# Side-chain changes in a minibinder for phosphoenolpyruvate synthase

The target was phosphoenolpyruvate synthase from a Chloroflexota bacterium, possibly just one domain of it, and the binder was a helical miniprotein of 68 residues.

Target sequence: MQVAWLGEPESFDEALVGGKTASLGRLATSFRVPPGFCVDASAFDRLRPALKGDAGARAQLRELVAASYADLASRVGEAEPRVAVRSSAIGEDAADASFAGQHETVLDVGGVEAVIDALLECWRSVSSERATAYRRERGITATPRIAVLVQLCDRFGCDYSRQLHGAQE

Starting binder sequence: MSKLERYKNEIRKAAGVPFELAADAFINHYMDMDASEIEALLELMEELAEEQGVSKERVKKMREILHQ

Predicted complex (target, then binder):
């Protein structure tokens, strides 16, 4: 399994999708959660050579993302749905506030090429100087893993503050 | 509680709309929040549920899912 849809059981596995994405996946069974798919940590482990330009890994990544994005488009009735692409941290990294400023979020992304570009930016963040220094300082020696959530934006992009403001009135 | 107050409470529960809008907005921002923001907004939604007479089971369910 390399892609997990929010609300399906595959999205509940924190070790593959991260704690926050898993919570969101479980919420989707009882609450209105915008549709989305997670490119999980097993996909990262297999396909991370794409970051170094490995042509086979890039082709497989493109196939995976194109299929999932087309499925999202079909689910929501739009040819190029606007999505947010977000890093989803795995394990101890997810709980630590020092990574709050290092997470990658790319808002209002449309089209399969833009989604792939945003996903690769999320993957690159796992090797950032700040992330590497944090792991070194904490003595974390495990190979870093990351998941990436691709989720439909609402019709106001990914700015939800106006919805809360209206509800309070 | 008077009969009138019971009817008002049932209408607030049936109206449920402001709570569900707050829940929608919370869910849409959830991935971008830190732990303190999550807790503060869960507390706000608990207050909204209480004011509107919606089932406490919805907010309790949300909190159970997010308590990881």
């Amino acid at each position: 399994m390399q892609v997990a849809w929010l609300g399906e059981p595959e999205s509940f596995d924190e070790a593959l999708v991260g704690g926050k994405t898993a919570s969101l996946g479980r919420l989707a069974t009882s609450f209105r959660v915008p549709p989305g798919f997670c490119v999980d940590a097993s996909a990262f482990d297999r396909l991370r050579p794409a970051l170094k330009g490995d042509a086979g890994a890039r082709a497989q990544l493109r196939e995976l993302v194109a299929a999932s994005y087309a499925d999202l488009a079909s689910r929501v009735g739009e040819a190029e749905p606007r999505v947010a692409v977000r890093s989803s941290a795995i394990g101890e990294d997810a709980a630590d506030a020092s990574f709050a400023g290092q997470h990658e979020t790319v808002l209002d992304v449309g089209g399969v090429e833009a989604v792939i570009d945003a996903l690769l930016e999320c993957w690159r963040s796992v090797s950032s100087e700040r992330a590497t220094a944090y792991r070194r300082e904490r003595g974390i020696t495990a190979t870093p893993r990351i998941a990436v959530l691709v989720q439909l934006c609402d019709r106001f992009g990914c700015d939800y503050s106006r919805q809360l403001h209206g509800a309070q009135e | 509680m008077s009969k009138l107050e019971r009817y008002k409470n049932e209408i607030r529960k049936a109206a449920g709309v402001p709570f569900e809008l707050a829940a929608d907005a919370f869910i849409n921002h959830y991935m971008d929040m830190d732990a303190s923001e999550i807790e503060a907004l869960l507390e706000l939604m608990e207050e909204l549920a209480e004011e509107q007479g919606v089932s406490k089971e919805r907010v309790k369910k949300m909190r159970e899912i997010l308590h990881q």

All structures and outcomes here were computed, and none has been tested by experiment.

The starting design lay against the target mainly through its second and fourth helices. On helix 2, I27 rested on the target's F31 and V33, Y30 on its K20, S23 and L24, and M31 against its K20, L24, R86 and L149. The backbone of binder residues 30, 31 and 33 hydrogen-bonded to the target's K20. The binder's D24 and D32 formed salt bridges with the target's R32 and R86, respectively, and its H29 touched the target's Y160.

From helix 4, R58 and M62 met the target's F31, with R58 also hydrogen-bonding to the backbone of the target's S30. The binder's I65 and L66 covered the target's L27, and I65 extended to the neighbouring S23 and R26.

Each trial applied changes to the best design so far, called the reference, and was compared with it. The starting design was the first reference.

## Trial 1: E20D+I27Q

E20D+I27Q scored far below the reference and was discarded. On helix 2, I27 had sat against the target's F31 and V33, whereas glutamine only grazed the target's P34 and Q151. Shortening the binder's E20 to aspartate also removed a faint contact with the target's R32. Placing a polar amide at a hydrophobic patch seems the likelier cause, although the changes were not tested separately.

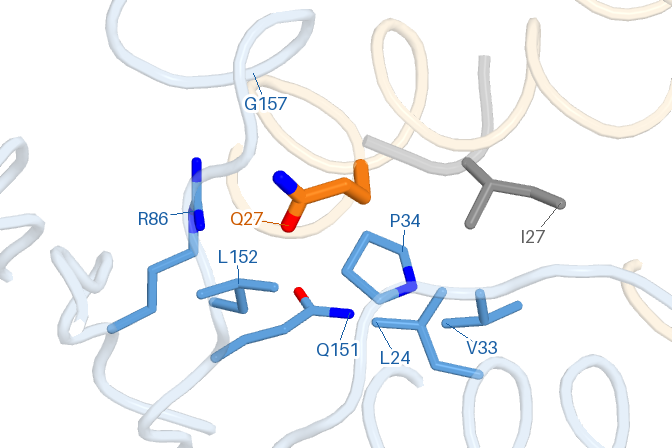
I27Q with target residues including V33, P34 and Q151; close-ups show the old side chain in gray, the new one in orange and the target's residues in blue. In every panel, a dashed line is a polar contact in that particular model; the text goes by what most predictions agree on, which may be fewer bonds.

## Trial 2: K3R+A23L

With K3R+A23L, the design ranked higher. Alanine at position 23 of helix 2 had made no lasting contact, but the longer leucine reached the target's F31. The binder's K61 and I65 now met that ring as well. Position 3, on helix 1, stayed clear of the target as either lysine or arginine. Fuller burial of F31 is a plausible explanation, though a contribution from K3R cannot be excluded. Both changes were carried into the new reference.

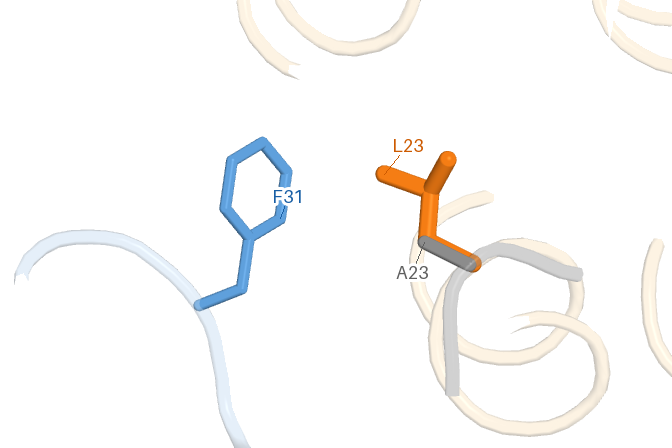
A23L beside the target's F31.

## Trial 3: G16K+N28K

G16K+N28K scored about level with the reference. Position 16, on helix 1, did not engage the target before or after. On helix 2, N28 had leaned on the target's F156, and lysine gave this up for a glancing contact with the target's R86, a residue of like charge. The contact with F156 was apparently worth little. Neither change was kept.

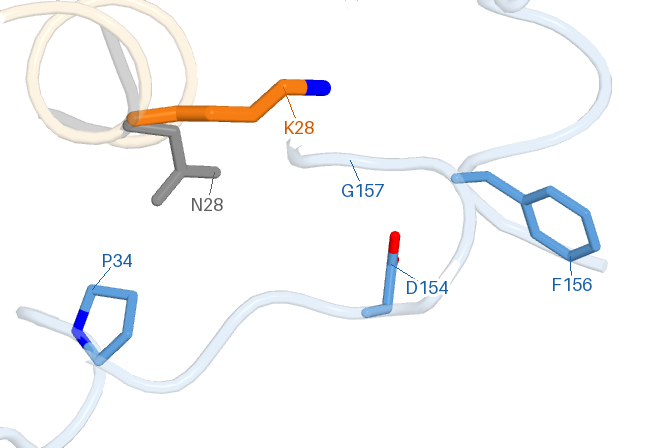
N28K with the target's P34, D154, F156 and G157.

## Trial 4: K13E+N28K

Pairing K13E with N28K brought no clear predicted gain or loss. The charge reversal at position 13 of helix 1 created no stable contact. The binder's K28 again left the target's F156, this time brushing its R86, D154 and G157. Although lysine can pair with aspartate, no salt bridge to D154 appeared. The reference stayed as it was.

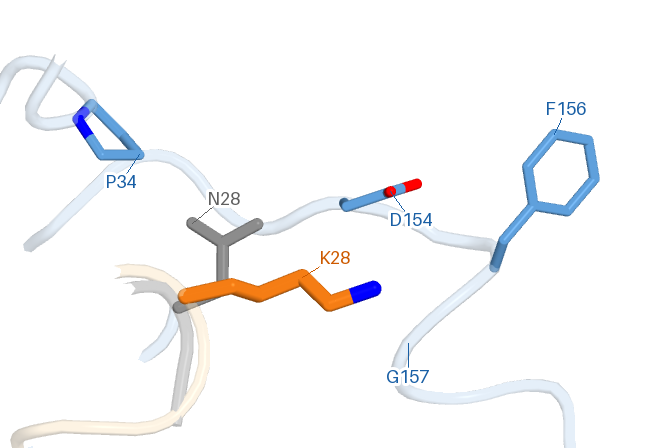
N28K, from the K13E+N28K design, near the target's D154, F156 and G157.

## Trial 5: D34S+E43D

The D34S+E43D design ranked alongside the reference. Position 34, in the loop after helix 2, and position 43, on helix 3, lacked persistent target contacts in both designs. Elsewhere, the binder's N28 settled against the target's D154, while its K61 came away from the target's S30. These small rearrangements made no evident difference, and the pair was dropped.

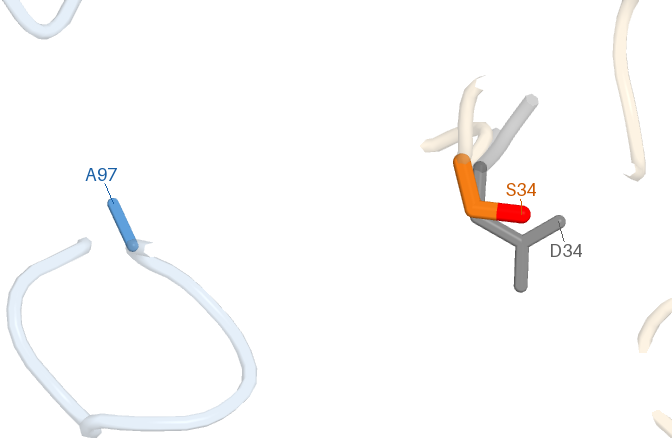
D34S with the target's A97.

## Trial 6: N28K+D34S

N28K+D34S was predicted to bind about as well as the reference and was not adopted. The binder's residue 28 moved from the target's F156 to its G157, and the serine at binder position 34 again found no partner. The lysine's contacts differed from one design to the next, which suggests a flexible side chain without a well-defined pocket.

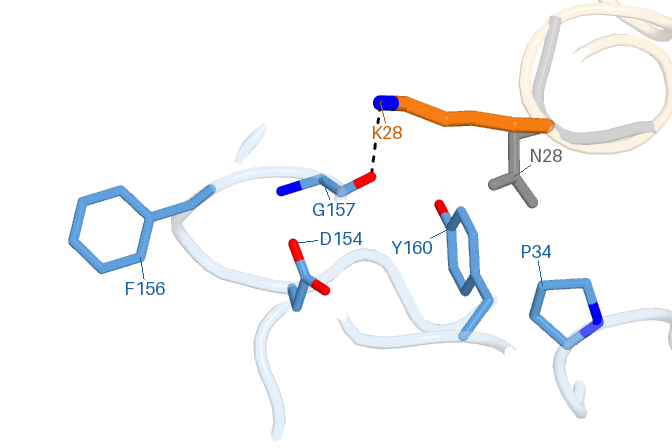
N28K, from the N28K+D34S design, among the target's D154, F156, G157 and Y160.

## Trial 7: K13E+P18S

K13E+P18S gave a predicted gain. The contacts at the changed positions do little to explain it: the binder's E13 just brushed the target's L164, and loop position 18 stayed off the target as either proline or serine. Replacing proline can free a loop's backbone, which might have helped the helices settle. K13E had been neutral alongside N28K, but neither change was tried alone, so the credit belongs to the pair.

Both changes joined K3R+A23L in the reference. In this model, the binder's N28 hydrogen-bonded to the target's D154, its E10 lay on the target's Y160, and its Q68 hydrogen-bonded to the target's R26.

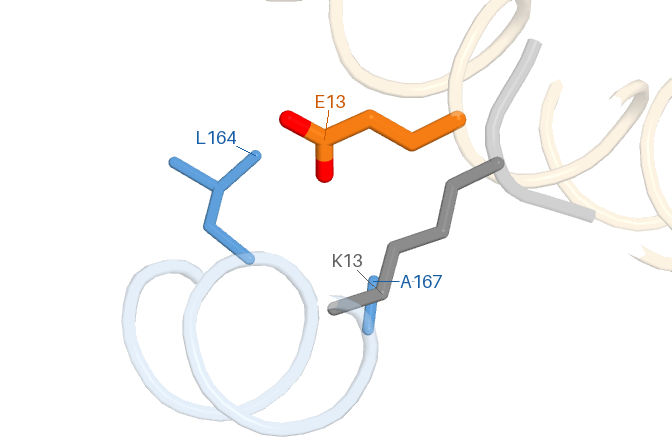
K13E near the target's L164 and A167.

## Trial 8: I27V+Q68Y

By the score, I27V+Q68Y was on a par with the reference. Valine, one carbon smaller than isoleucine, held on to the target's V33 but no longer reached its F31. At the binder's C-terminus, tyrosine lost the hydrogen bond and packing that Q68 had made with the target's R26.

The binder's M62 also left the target's L27, while its L21 and A25 picked up the target's F156 and its D24 lay closer against the target's R32. These additions may have offset the losses. Valine's tolerance, set against the glutamine result, fits a need for hydrophobic character at binder position 27. The changes were not retained.

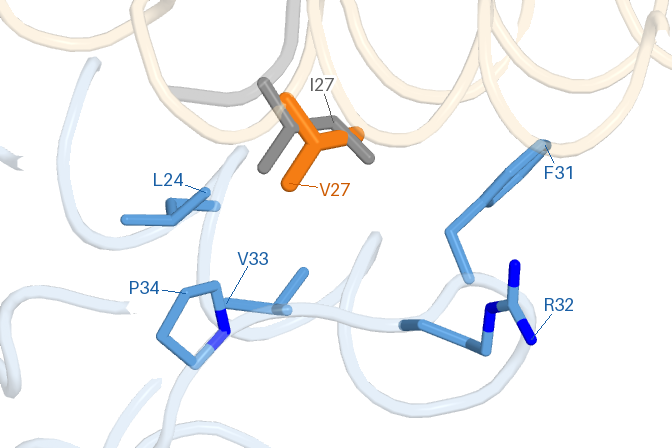
I27V with the target's L24, F31, R32, V33 and P34.

## Trial 9: E10F+N28F

Introducing E10F+N28F left the ranking essentially unchanged. On helix 1, phenylalanine lay on the target's Y160 as glutamate had. The binder's F28 traded the hydrogen bond to the target's D154 for a backbone hydrogen bond with its R86, and spread over its C153, D154, G157 and C158.

In addition, the binder's R6 reached the target's L164 and its D32 hydrogen-bonded to the target's T105, while its M31 lost the target's T21. A broader footprint thus brought no predicted benefit, and the reference stood.

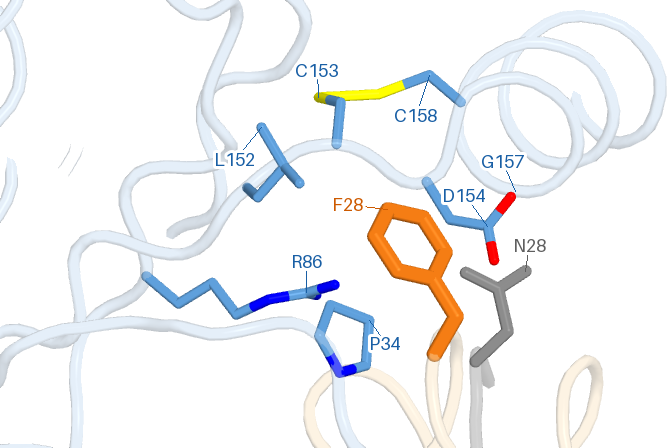
N28F with target residues including R86, C153, D154, G157 and C158.

## Trial 10: Y7K+L66A

Y7K+L66A produced a large predicted loss and was rejected. On helix 4, L66 had covered the target's L27, which alanine was too short to reach. Position 7, on helix 1, had no regular target contact in either form.

The whole binder shifted. Its I27 left the target's V33 for the target's L27, its N28 found new hydrogen bonds to the target's R32 and R86, and its Y30 lost both packing and backbone bonding to the target's K20. Removing a hydrophobic support may have unseated helix 4, but lysine at position 7 could also have disturbed the binder's own fold.

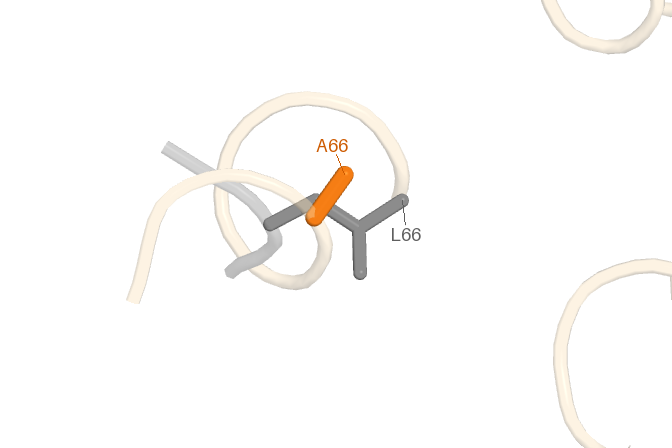
L66A, with the old binder laid onto the new pose and no target residue near enough to be drawn.

## Trial 11: Y30F+I65M

Y30F+I65M scored much like the reference and was set aside. The binder's F30 preserved the backbone hydrogen bond to the target's K20 and the packing against its K20, S23 and L24, so the tyrosine hydroxyl appeared dispensable. On helix 4, methionine still covered the target's L27 and F31, exchanging R26 for S30. The binder's L21 also gained a backbone hydrogen bond with the target's Y160. Both replacements kept the nonpolar bulk, which probably explains why they were tolerated.

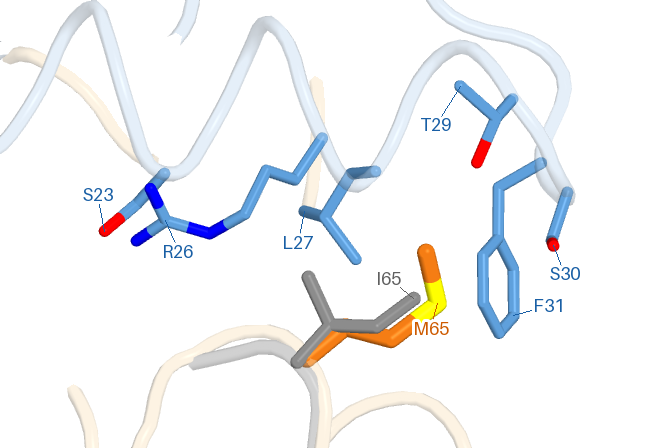
I65M with target residues including R26, L27, S30 and F31.

## Trial 12: R6I+L21D

For R6I+L21D, the prediction was neither better nor worse. On helix 2, L21 had only skimmed the target's R32, whereas aspartate formed salt bridges with both R32 and the target's R155. The binder's D24 also packed against R32, and position 6 on helix 1 stayed out of contact. Salt bridges at an interface's edge compete with water and often yield little, which may apply here. Neither change went forward.

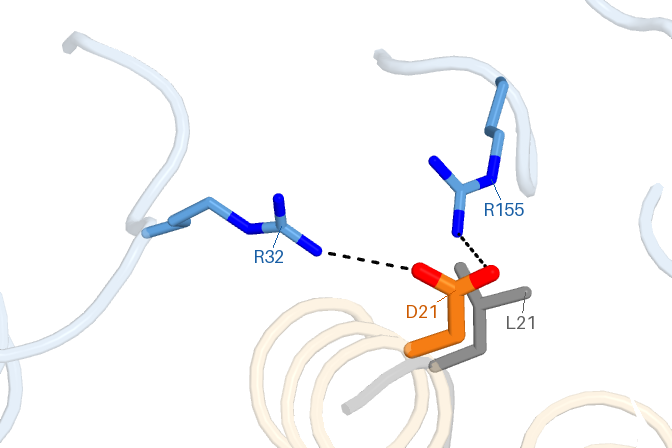
L21D with the target's R32 and R155.

## Trial 13: N28Y+M31W

The N28Y+M31W design ranked roughly even with the reference, which remained in place. The binder's Y28 swapped the hydrogen bond to the target's D154 for contact with its F156. Tryptophan at binder position 31 kept the backbone bond to the target's K20 and most of methionine's partners, losing the target's T21 but reaching its S87 and S88.

The binder's V17 gained the target's A167, and its Y30 hydrogen-bonded to the target's S23. Against this, its D32 lost the salt bridge with the target's R86, and its M62 left the target's L27. There was evidently room for a large ring, though perhaps at the expense of neighbouring interactions.

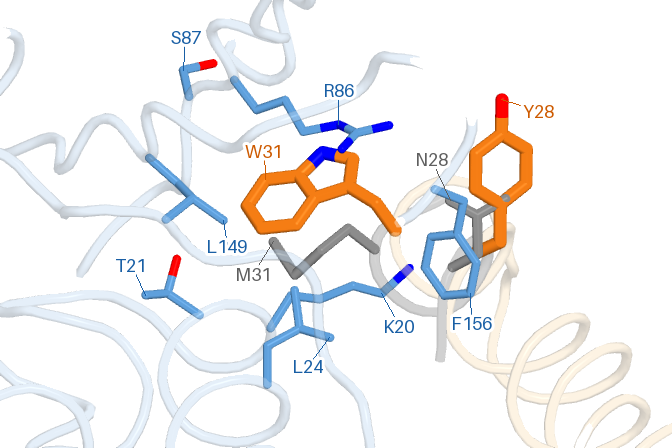
M31W and N28Y with target residues including K20, L24, R86, L149 and F156.

## Trial 14: I27L+N28V

I27L+N28V was neither superior nor inferior by the score. Leucine at binder position 27 retained the target's F31 and V33 and added the target's own L27, again consistent with a site that accepts aliphatic side chains. The binder's V28 could not hydrogen-bond to the target's D154 and only grazed its P34. The binder's D24 gained packing on the target's R32, while its Y30 slipped off the target's S23. The pair was not kept.

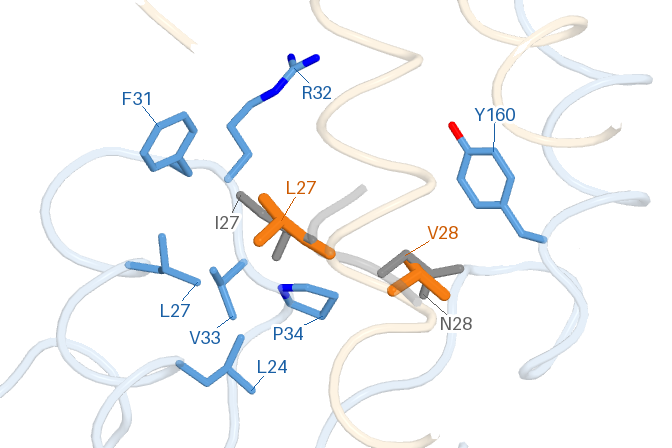
I27L and N28V with target residues including L27, F31, V33 and P34.

## Trial 15: R6E+Y7V

R6E+Y7V made no appreciable difference to the score and was not carried forward. Neither helix 1 position engaged the target before or after, although the binder's M62 lost touch with the target's L27. Tyrosine at position 7 therefore seemed unnecessary. That points toward L66A as the cause of the predicted loss in trial 10, with the caveat that valine may suit position 7 where lysine does not.

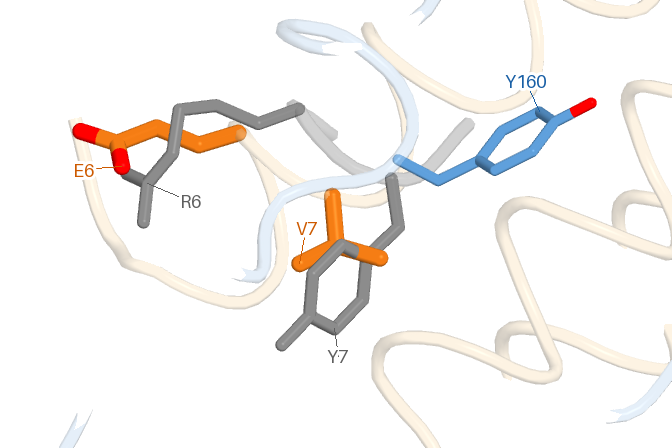
R6E and Y7V with the target's Y160.

## Trial 16: D24L+M33E

D24L+M33E was predicted to bind far worse than the reference and was discarded. Leucine on helix 2 could not maintain D24's salt bridge with the target's R32 and lay against its P34 instead. In the following loop, E33 kept the backbone hydrogen bond to the target's K20. The binder moved, its I27 leaving the target's F31 and its M31 leaving the target's T21. The salt bridge may have held helix 2 in position, but replacing methionine with a charged residue could also have unsettled the loop.

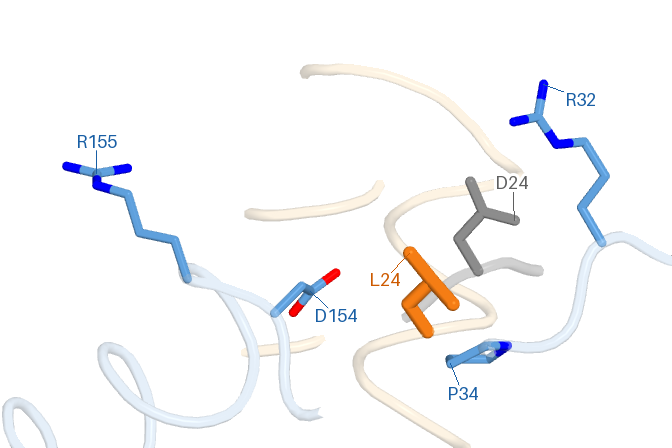
D24L with the target's R32, P34, D154 and R155.

## The final design

The best design was the reference from trial 7, carrying K3R+A23L+K13E+P18S. It ranked far higher than the starting design, and its interface was predicted with confidence.

Final binder sequence: MSRLERYKNEIREAAGVSFELALDAFINHYMDMDASEIEALLELMEELAEEQGVSKERVKKMREILHQ

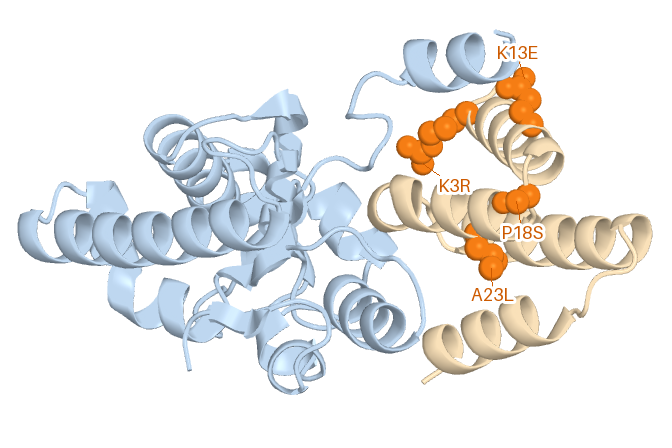
The final complex, with the target in pale blue, the binder in pale orange and the side chains that differ from the start as orange spheres.

## What this target wants from a binder

The predictions favor hydrophobic cover over the target's L27, F31 and V33, supplied by binder positions 23, 27, 62, 65 and 66, with R58 and K61 alongside. Leucine at 23 was part of a predicted gain. Position 27 accepted isoleucine, leucine or valine, and position 65 isoleucine or methionine. Glutamine at 27 and alanine at 66 each accompanied a large predicted loss and look best avoided.

Around the target's K20 and L24, the models favor an aromatic residue at binder position 30, a large nonpolar one at 31, and backbone hydrogen bonds from 30, 31 and 33 to K20. They also support keeping the binder's D24 opposite the target's R32 and leaving its M33 in place, although those positions were only changed together. The salt bridge from the binder's D32 to the target's R86 appeared less essential.

Binder position 28 tolerated charged, aromatic and aliphatic side chains, and neither extra packing there nor new salt bridges from position 21 brought a predicted gain. The predictions also favor retaining the binder's E13 and S18 together, for reasons the contacts leave unclear.